# A nanobody against ATP phosphoribosyltransferase

## The starting design and its site

The starting design is a 114-residue nanobody (VHH) modelled against ATP phosphoribosyltransferase from Agaricomycetes, whose sequence here may represent just one domain. All structures and outcomes below are computed predictions of the interface, and none has been checked by experiment.

Target sequence: MMQRFKLVFFAPVSATQPVLQHLFTTFPQHVGRIGAYGGCAFVSRGTGQFTPQAGAQPAIGTVGVPERVEEDRVEVLVRGEVRRVLEELKKIHPYEEVAYDVYRLEEL

Starting nanobody: QVQLVESGGGLVQAGGSLRLSCAASGSISDAYLLGWYRQAPGKQRELVAAIFKLGQLLYADSVKGRFTLSRDNAKNTVYLQMNSLKPEDTAVYYCNVKYESSYWGQGTQVTVSS

A model of the two together, with the target as the first chain:
Amino acid sequence: MMQRFKLVFFAPVSATQPVLQHLFTTFPQHVGRIGAYGGCAFVSRGTGQFTPQAGAQPAIGTVGVPERVEEDRVEVLVRGEVRRVLEELKKIHPYEEVAYDVYRLEEL
Amino acid sequence: QVQLVESGGGLVQAGGSLRLSCAASGSISDAYLLGWYRQAPGKQRELVAAIFKLGQLLYADSVKGRFTLSRDNAKNTVYLQMNSLKPEDTAVYYCNVKYESSYWGQGTQVTVSS
């Protein structure tokens, strides 16, 4: 049985669908597959916040100035291969520092 | 491994236009992301515009409607058409191409005078 994970990541609004499409086409059996349904994800629009620190690249805003930006929180099921999925996420994502979390799911 | 050469920068008056070019030494058709970033004095580098592998376009809010990103795969070149330029657009503009690794050009200066 493949391990099941919930991958959560954050993306600029315009990048959400390009990033998701890349993951779905690269991992058609591992990402966003629920039974007979492919391309499954849930997307929540919100306000991300951060304060850029010295050495941030590329970054929105000014070092030391708190920023608030509109972004998407993306949830997607991953079955196995989560390390490879994360590598691809980092390559396609427009930010060098990608915010993400991985949750292992119970088999029930 | 891939070299990127930006051109087309310079001095222009507010309301003017410039077209930036980024010539790559290798094929750009396989890139994950082709983009332009900019860095003004005392500020962090910021994303201006990008083309994703499947052709999707992204623009920073500050340039939407004024800047147009395009590419020519046959010439391995990425373009940024900048119209209605403002003094706040003054920055060094960098080309970025992402494959397995990220490659950057040396930058080209754009100066917009009032």
């Amino acid at each position: 049985m493949m391990q099941r994970f919930k991958l959560v990541f954050f993306a600029p609004v315009s990048a959400t669908q390009p990033v998701l499409q890349h993951l779905f086409t690269t991992f058609p059996q591992h990402v966003g597959r629920i039974g007979a349904y492919g391309g499954c994800a849930f997307v929540s629009r919100g306000t991300g916040q951060f304060t850029p620190q010295a050495g941030a690249q590329p970054a929105i805003g000014t070092v030391g100035v708190p920023e608030r930006v509109e972004e998407d929180r993306v949830e997607v099921l991953v079955r196995g291969e989560v390390r490879r999925v994360l590598e691809e996420l980092k390559k396609i994502h427009p930010y060098e520092e990608v915010a993400y979390d991985v949750y292992r799911l119970e088999e029930l | 491994q891939v070299q990127l050469v930006e051109s087309g920068g310079g001095l222009v008056q507010a309301g003017g236009s410039l077209r930036l070019s980024c010539a790559a030494s290798g094929s750009i058709s396989d890139a994950y992301l082709l983009g332009w970033y900019r860095q003004a004095p005392g500020k962090q580098r910021e994303l201006v515009a990008a083309i994703f592998k499947l052709g999707q376009l992204l623009y920073a809010d500050s340039v939407k409607g004024r800047f147009t990103l395009s590419r020519d795969n046959a010439k391995n070149t990425v373009y940024l058409q900048m119209n209605s330029l403002k003094p706040e657009d003054t920055a060094v503009y960098y080309c970025n191409v992402k494959y397995e690794s990220s490659y950057w050009g040396q930058g080209t200066q754009v100066t917009v005078s009032s």

Residues are numbered sequentially along each chain, without an antibody numbering scheme.

The nanobody sits across two helical stretches of the target and an adjoining loop. In CDR1, Y32 lies against target H22, E88, K91 and I92 and hydrogen-bonds to E88, while L33 rests on the target's loop residue P94. Framework residue Y37 makes a hydrogen bond to the backbone of that proline.

CDR2 follows the helix running from target S14 to T25. Binder F52 covers A15 and P18 and reaches across to I92, binder L54 meets Q21, binder Q56 meets P18, and binder L58 touches S14 and A15. In CDR3, K98 hydrogen-bonds to the backbone of target H93, and E100 forms a salt bridge with target K91.

Each variant is made from the running best, initially the starting design, and is compared with it.

## Around target P94 and K91

With L to A at position 33, computed binding goes down sharply. The binder's leucine lies against target P94, whereas the alanine variant cannot be placed on the target with confidence. A proline ring offers a nonpolar surface, and a lone methyl group is probably too short to cover it.

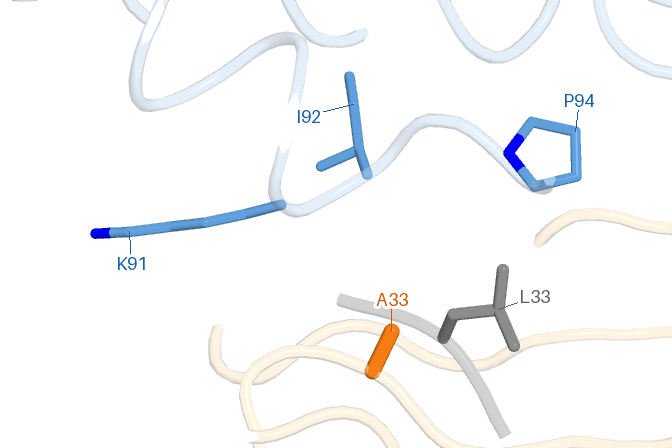
L to A at binder position 33 near target K91, I92 and P94, with the old side chain in gray, the new one in orange and target residues in blue. Dashes in these pictures mark polar contacts in a single prediction; a bond that most other predictions lack is treated as absent in the text.

The substitution E to L at position 100 is disfavored by the calculation. The glutamate both leans on target K91 and pairs with its positive charge, and the leucine variant has no reliable modelled pose. Leucine could in principle touch the hydrocarbon part of a lysine, but it offers nothing to the charged tip, so the missing salt bridge is a plausible cause.

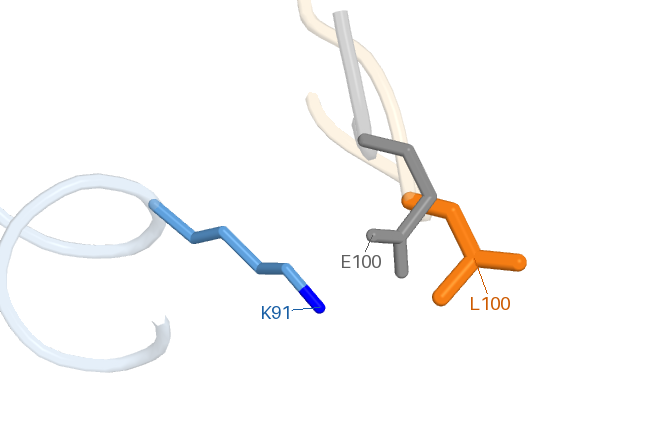
E to L at binder position 100, beside target K91.

Changing L to Q at position 33 is predicted to be very damaging. The leucine's contact with target P94 gives way to an uncertain binding geometry. Glutamine is long enough to reach, but it brings a polar amide to a nonpolar ring. Together with the alanine variant, this suggests that the position needs both bulk and hydrophobic character.

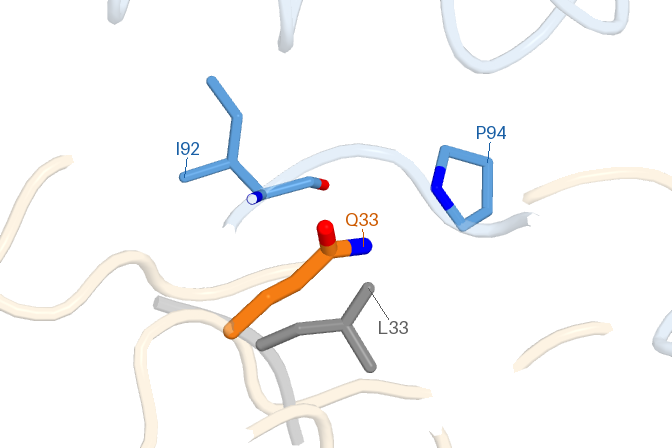
L to Q at binder position 33, shown with target I92 and P94.

For L to I at position 33, predicted affinity is much higher. Isoleucine rests on target P94 just as leucine does. Elsewhere, binder K53 comes into contact with target H22, while binder Y37 loses its hydrogen bond to the P94 backbone and binder L58 leaves target A15.

Isoleucine keeps leucine's size and nonpolar character but branches closer to the backbone, which may seat CDR1 more snugly. The contacts alone do not explain so large a gain. This variant becomes the running best.

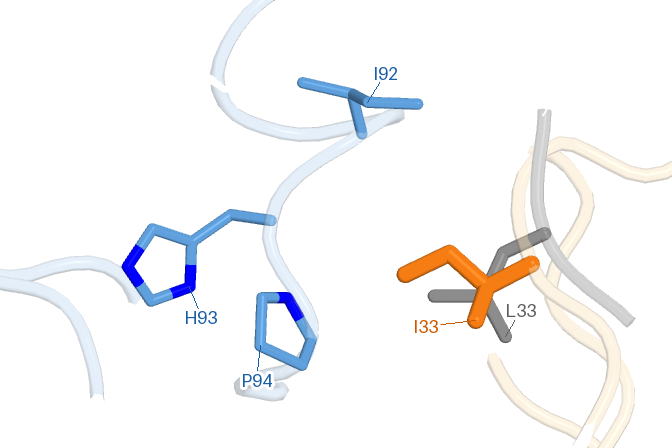
L to I at binder position 33, next to target I92, H93 and P94.

## CDR2 on the helices and CDR3 along the loop

Replacing F with Q at position 52 is computed to be highly unfavorable. The phenylalanine spans target A15, P18 and I92. Glutamine still touches P18 and I92 and adds a hydrogen bond to the I92 backbone, but it no longer covers A15.

The changes spread across the interface. Binder Y37 regains its bond to the P94 backbone, binder Q56 reaches target Q21, and binder L58 returns to A15. Meanwhile binder Y32 loses both its packing and its hydrogen bond with target E88, and binder K53 leaves H22. The new polar bonds appear to be poor compensation for an aromatic ring on a hydrophobic patch.

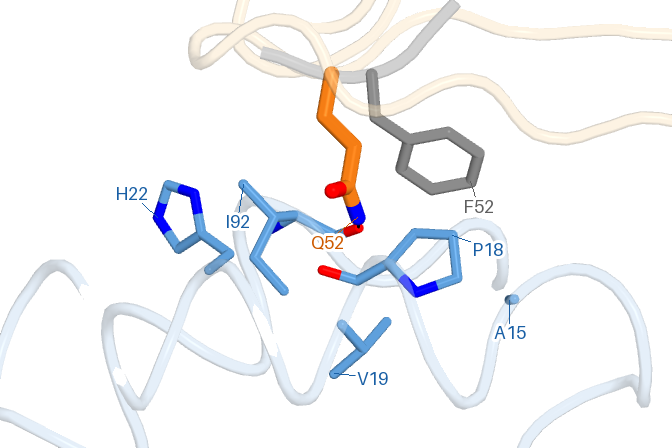
F to Q at binder position 52, among target A15, P18, V19, H22 and I92.

F to V at position 52 also sends computed binding far down. In place of the ring's contacts with target A15, P18 and I92, there is no dependable pose to inspect. Valine is nonpolar but short, so hydrophobicity alone seems insufficient where the side chain has to bridge two helices.

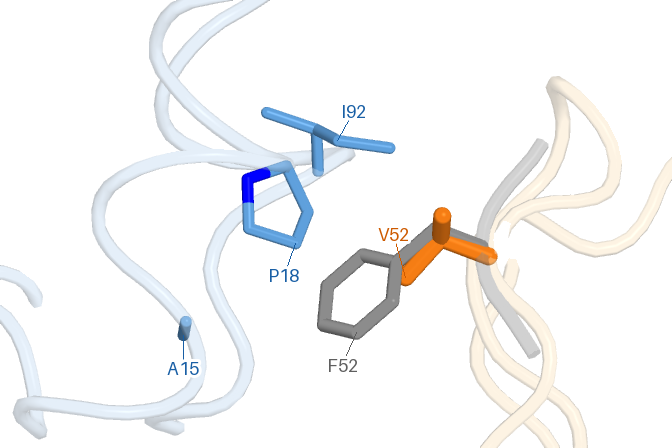
F to V at binder position 52, with the variant laid onto the earlier design's pose near target A15, P18 and I92.

The calculation strongly disfavors K to R at position 98. In the running best, the lysine hydrogen-bonds to the backbone of target K90, H93 and Y95, where a helix runs into the loop. Arginine keeps the bonds to K90 and H93 but exchanges Y95 for K91, and binder K53 loses contact with target H22.

Both side chains are positive, so shape is the likelier issue. Lysine's compact ammonium group can sit within a cluster of backbone carbonyls, while arginine's broad, flat guanidinium needs its partners arranged differently.

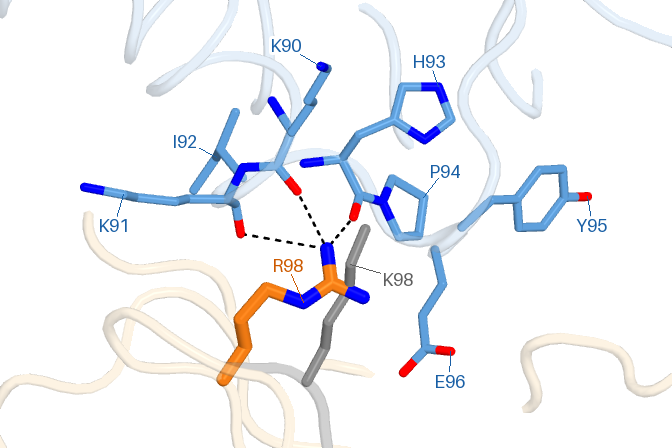
K to R at binder position 98, alongside the target stretch from K90 to E96.

Y to G at position 99 is predicted to be advantageous. The tyrosine only grazes target K91, and the same is true of the glycine, so direct contacts do not account for the gain. Removing the ring or freeing the backbone may help the binder's neighbouring K98 and E100 settle, though this is conjecture. G99 joins I33 in the running best.

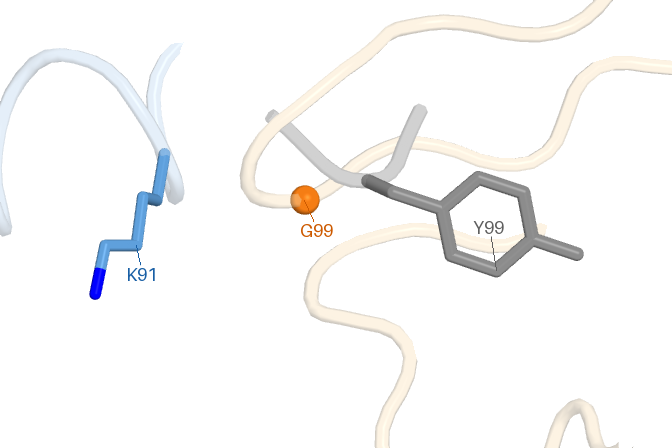
Y to G at binder position 99, near target K91.

Predicted affinity is far lower with F to K at position 52. The phenylalanine's seat on target A15, P18 and I92 is replaced by a complex that cannot be modelled with confidence. Lysine has the length that valine lacks, but it is narrow and flexible, and its charge would probably be costly to bury on this nonpolar patch.

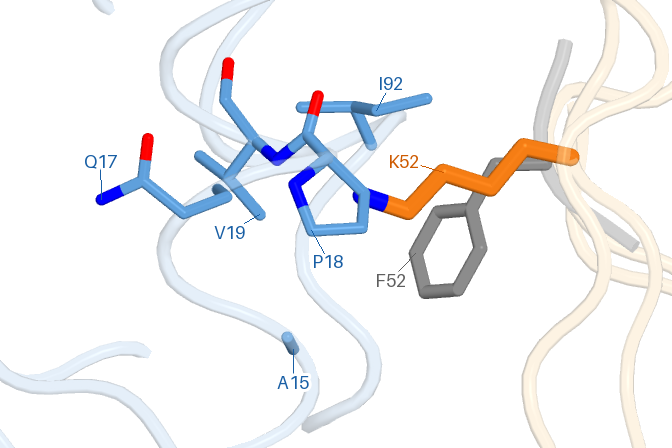
F to K at binder position 52, with the variant superposed on the earlier design's pose near target A15, Q17, P18, V19 and I92.

The substitution L to A at position 58 is favored by the calculation. Leucine touches target S14, and the smaller alanine still does. Elsewhere, binder I33 gains contact with target H93, and binder Y37 now both lies against P94 and hydrogen-bonds to its backbone. Binder K98 gives up a contact with P94 and a bond to the K91 backbone, both present in the preceding design.

A small polar serine offers little to a large hydrophobic side chain, and trimming the leucine may let the nanobody settle toward the loop. The running best now carries I33, G99 and A58.

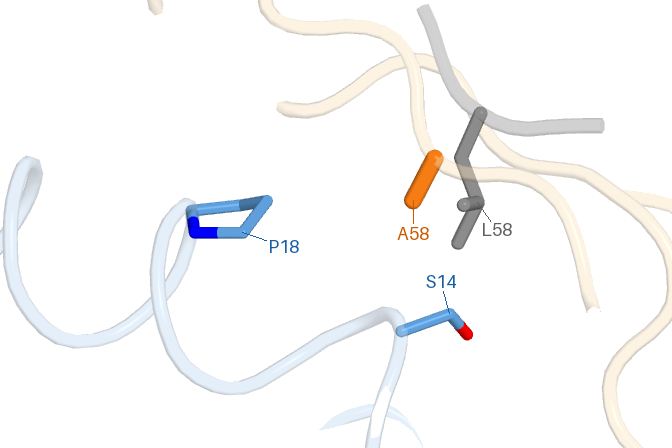
L to A at binder position 58, beside target S14 and P18.

N to L at position 96 is predicted to be tolerated, with essentially no change in computed binding. The binder's asparagine only brushes target E96, and leucine makes no consistent contact with the target. Binder Y37 stops resting on target P94, at no evident cost. The position appears peripheral, and the running best keeps its asparagine.

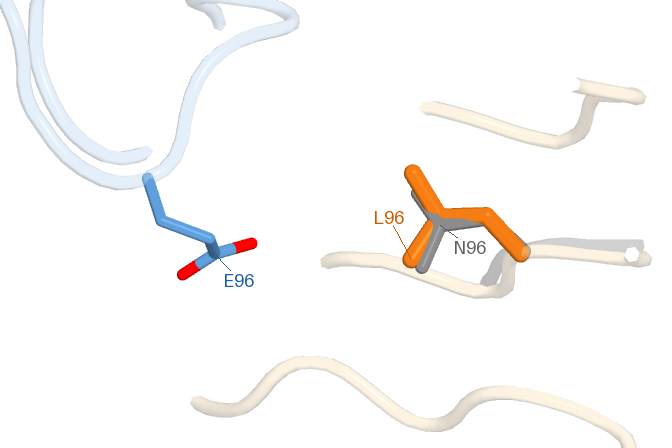
N to L at binder position 96, near target E96.

Computed binding drops steeply for K to P at position 98. The lysine lies along target K91 and bonds to the backbone of K90, H93 and Y95. The proline variant adopts a different pose, in which position 98 sits against target S14 and A15 instead. Proline has no donor for those hydrogen bonds and also constrains the backbone. As with arginine, the result suggests that the fit of the lysine tip helps hold this arrangement together.

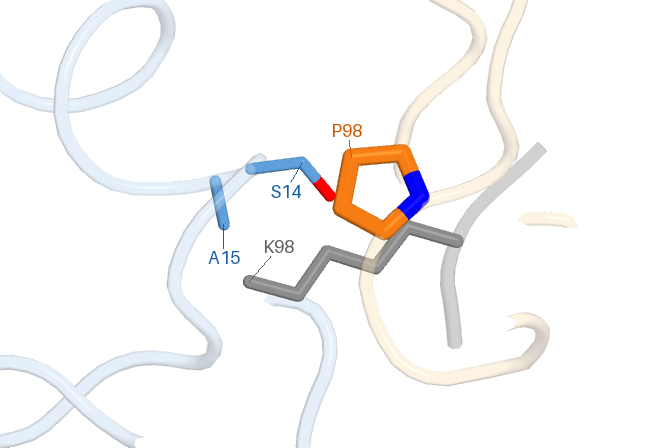
K to P at binder position 98, with the old binder laid onto the new pose near target S14 and A15.

## Between the target helices

The calculation finds Y to N at position 32 strongly unfavorable. In the running best, the tyrosine lies against target H22, E88, K91 and I92 and hydrogen-bonds to E88 and K91. Asparagine retains only a contact with K91, and binder K53 comes away from H22. Although an amide can form hydrogen bonds, this one is probably too short to reach the tyrosine's partners or fill the space between them.

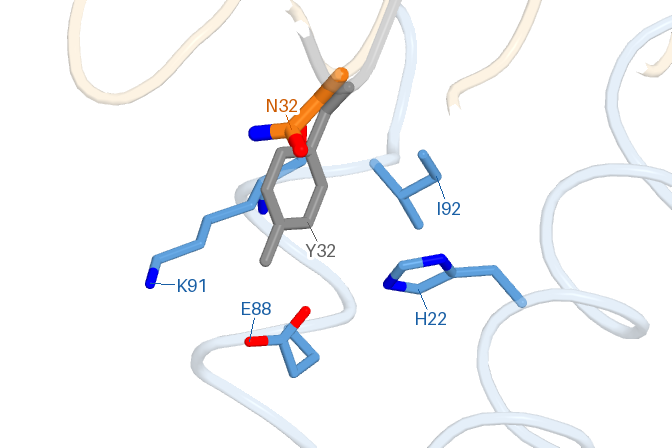
Y to N at binder position 32, among target H22, E88, K91 and I92.

Y to S at position 32 is likewise predicted to be severely damaging. Of the tyrosine's partners, serine touches only target I92, and the hydrogen bonds to E88 and K91 disappear. Both side chains carry a hydroxyl, but it seems useful here only when a ring holds it far enough out and supplies packing surface along the way.

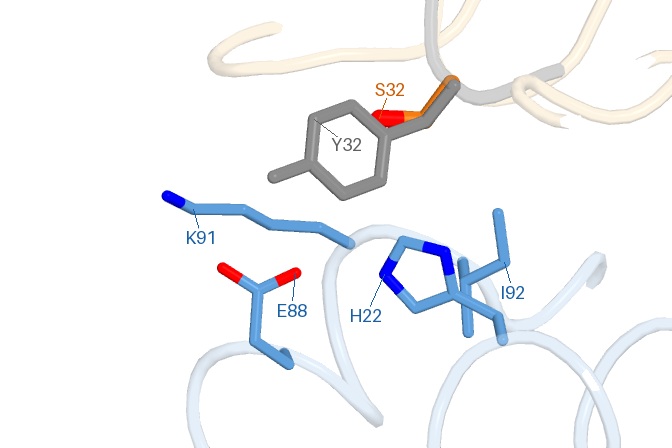
Y to S at binder position 32, shown with target H22, E88, K91 and I92.

With Y to E at position 32, predicted affinity is again much lower. Glutamate keeps contact with target K91 and I92 but loses the tyrosine's hydrogen bonds and puts a negative charge close to target E88. Binder F52 also slips off A15, and binder K53 off H22. Repulsion may add to the penalty, but the neutral replacements fare very poorly too, which points to loss of the tyrosine itself as the shared cause.

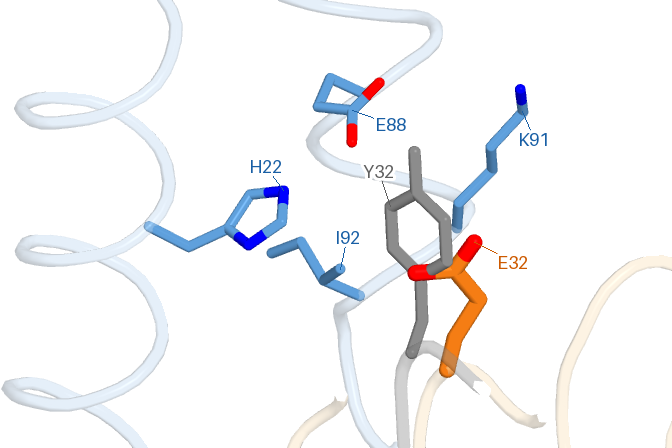
Y to E at binder position 32, with target H22, E88, K91 and I92 around it.

F to V at position 52, now made in the design that also carries G99 and A58, is heavily disfavored by the calculation. Phenylalanine still spans target A15, P18 and I92 in the running best, and the valine variant again yields no trustworthy pose. The gains at other positions do not appear to relieve the need for a large ring here.

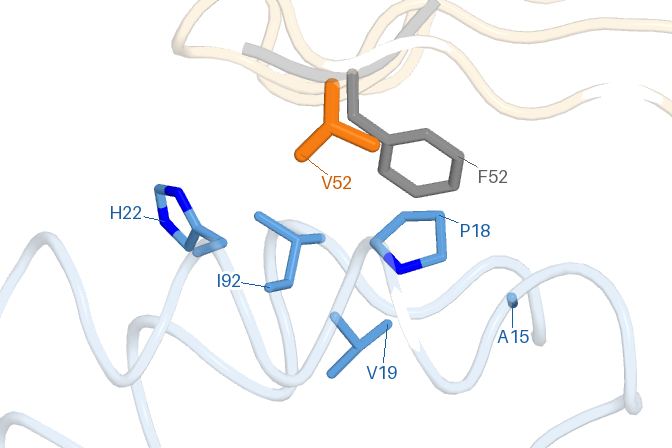
F to V at binder position 52, near target A15, P18, V19, H22 and I92.

## The resulting complex

The best design overall combines L to I at position 33, L to A at position 58 and Y to G at position 99. Its predicted affinity is far higher than that of the starting design, and its interface is modelled with confidence.

Final nanobody: QVQLVESGGGLVQAGGSLRLSCAASGSISDAYILGWYRQAPGKQRELVAAIFKLGQLAYADSVKGRFTLSRDNAKNTVYLQMNSLKPEDTAVYYCNVKGESSYWGQGTQVTVSS

Binder I33 now lies against target I92, H93 and P94, with binder Y37 and L47 also on P94. Toward the edge, binder Q39 hydrogen-bonds to the backbone of target A59, binder R45 touches A59, and binder Q44 meets I60 and V69. Binder S102 and W104 hydrogen-bond to target E96. No variant probes these edge contacts, so their contribution is unknown.

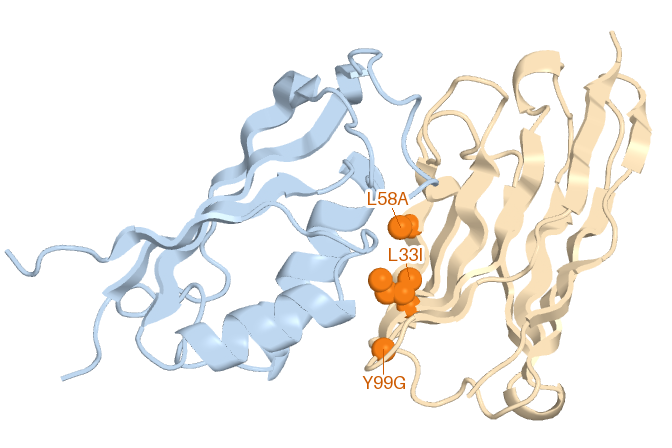
The whole final complex, with the target in pale blue, the binder in pale orange and the side chains that differ from the start as orange spheres.

## What this target wants from a binder

The predictions favor a binder that covers the nonpolar surface of target A15, P18, I92 and P94 with closely fitting side chains. At binder position 52, this means a broad aromatic ring such as phenylalanine. At position 33, it means a medium-sized hydrophobic residue, with isoleucine well ahead of leucine. Tyrosine at position 32 supplies both packing between the helices and hydrogen bonds to target E88 and K91.

Among charged residues, the calculation prefers lysine at binder position 98, facing the backbone of target K90, H93 and Y95, and glutamate at position 100, paired with target K91. Small residues are favored where the original side chain makes little contact, namely alanine at binder position 58 and glycine at 99. Binder position 96 accepts either asparagine or leucine.

The predictions argue against small or polar replacements at binder positions 33 and 52, against giving up the tyrosine at 32 for a shorter or acidic residue, and against trading the charge at 100 for a hydrophobic side chain. At position 98, they disfavor both proline and the seemingly conservative arginine.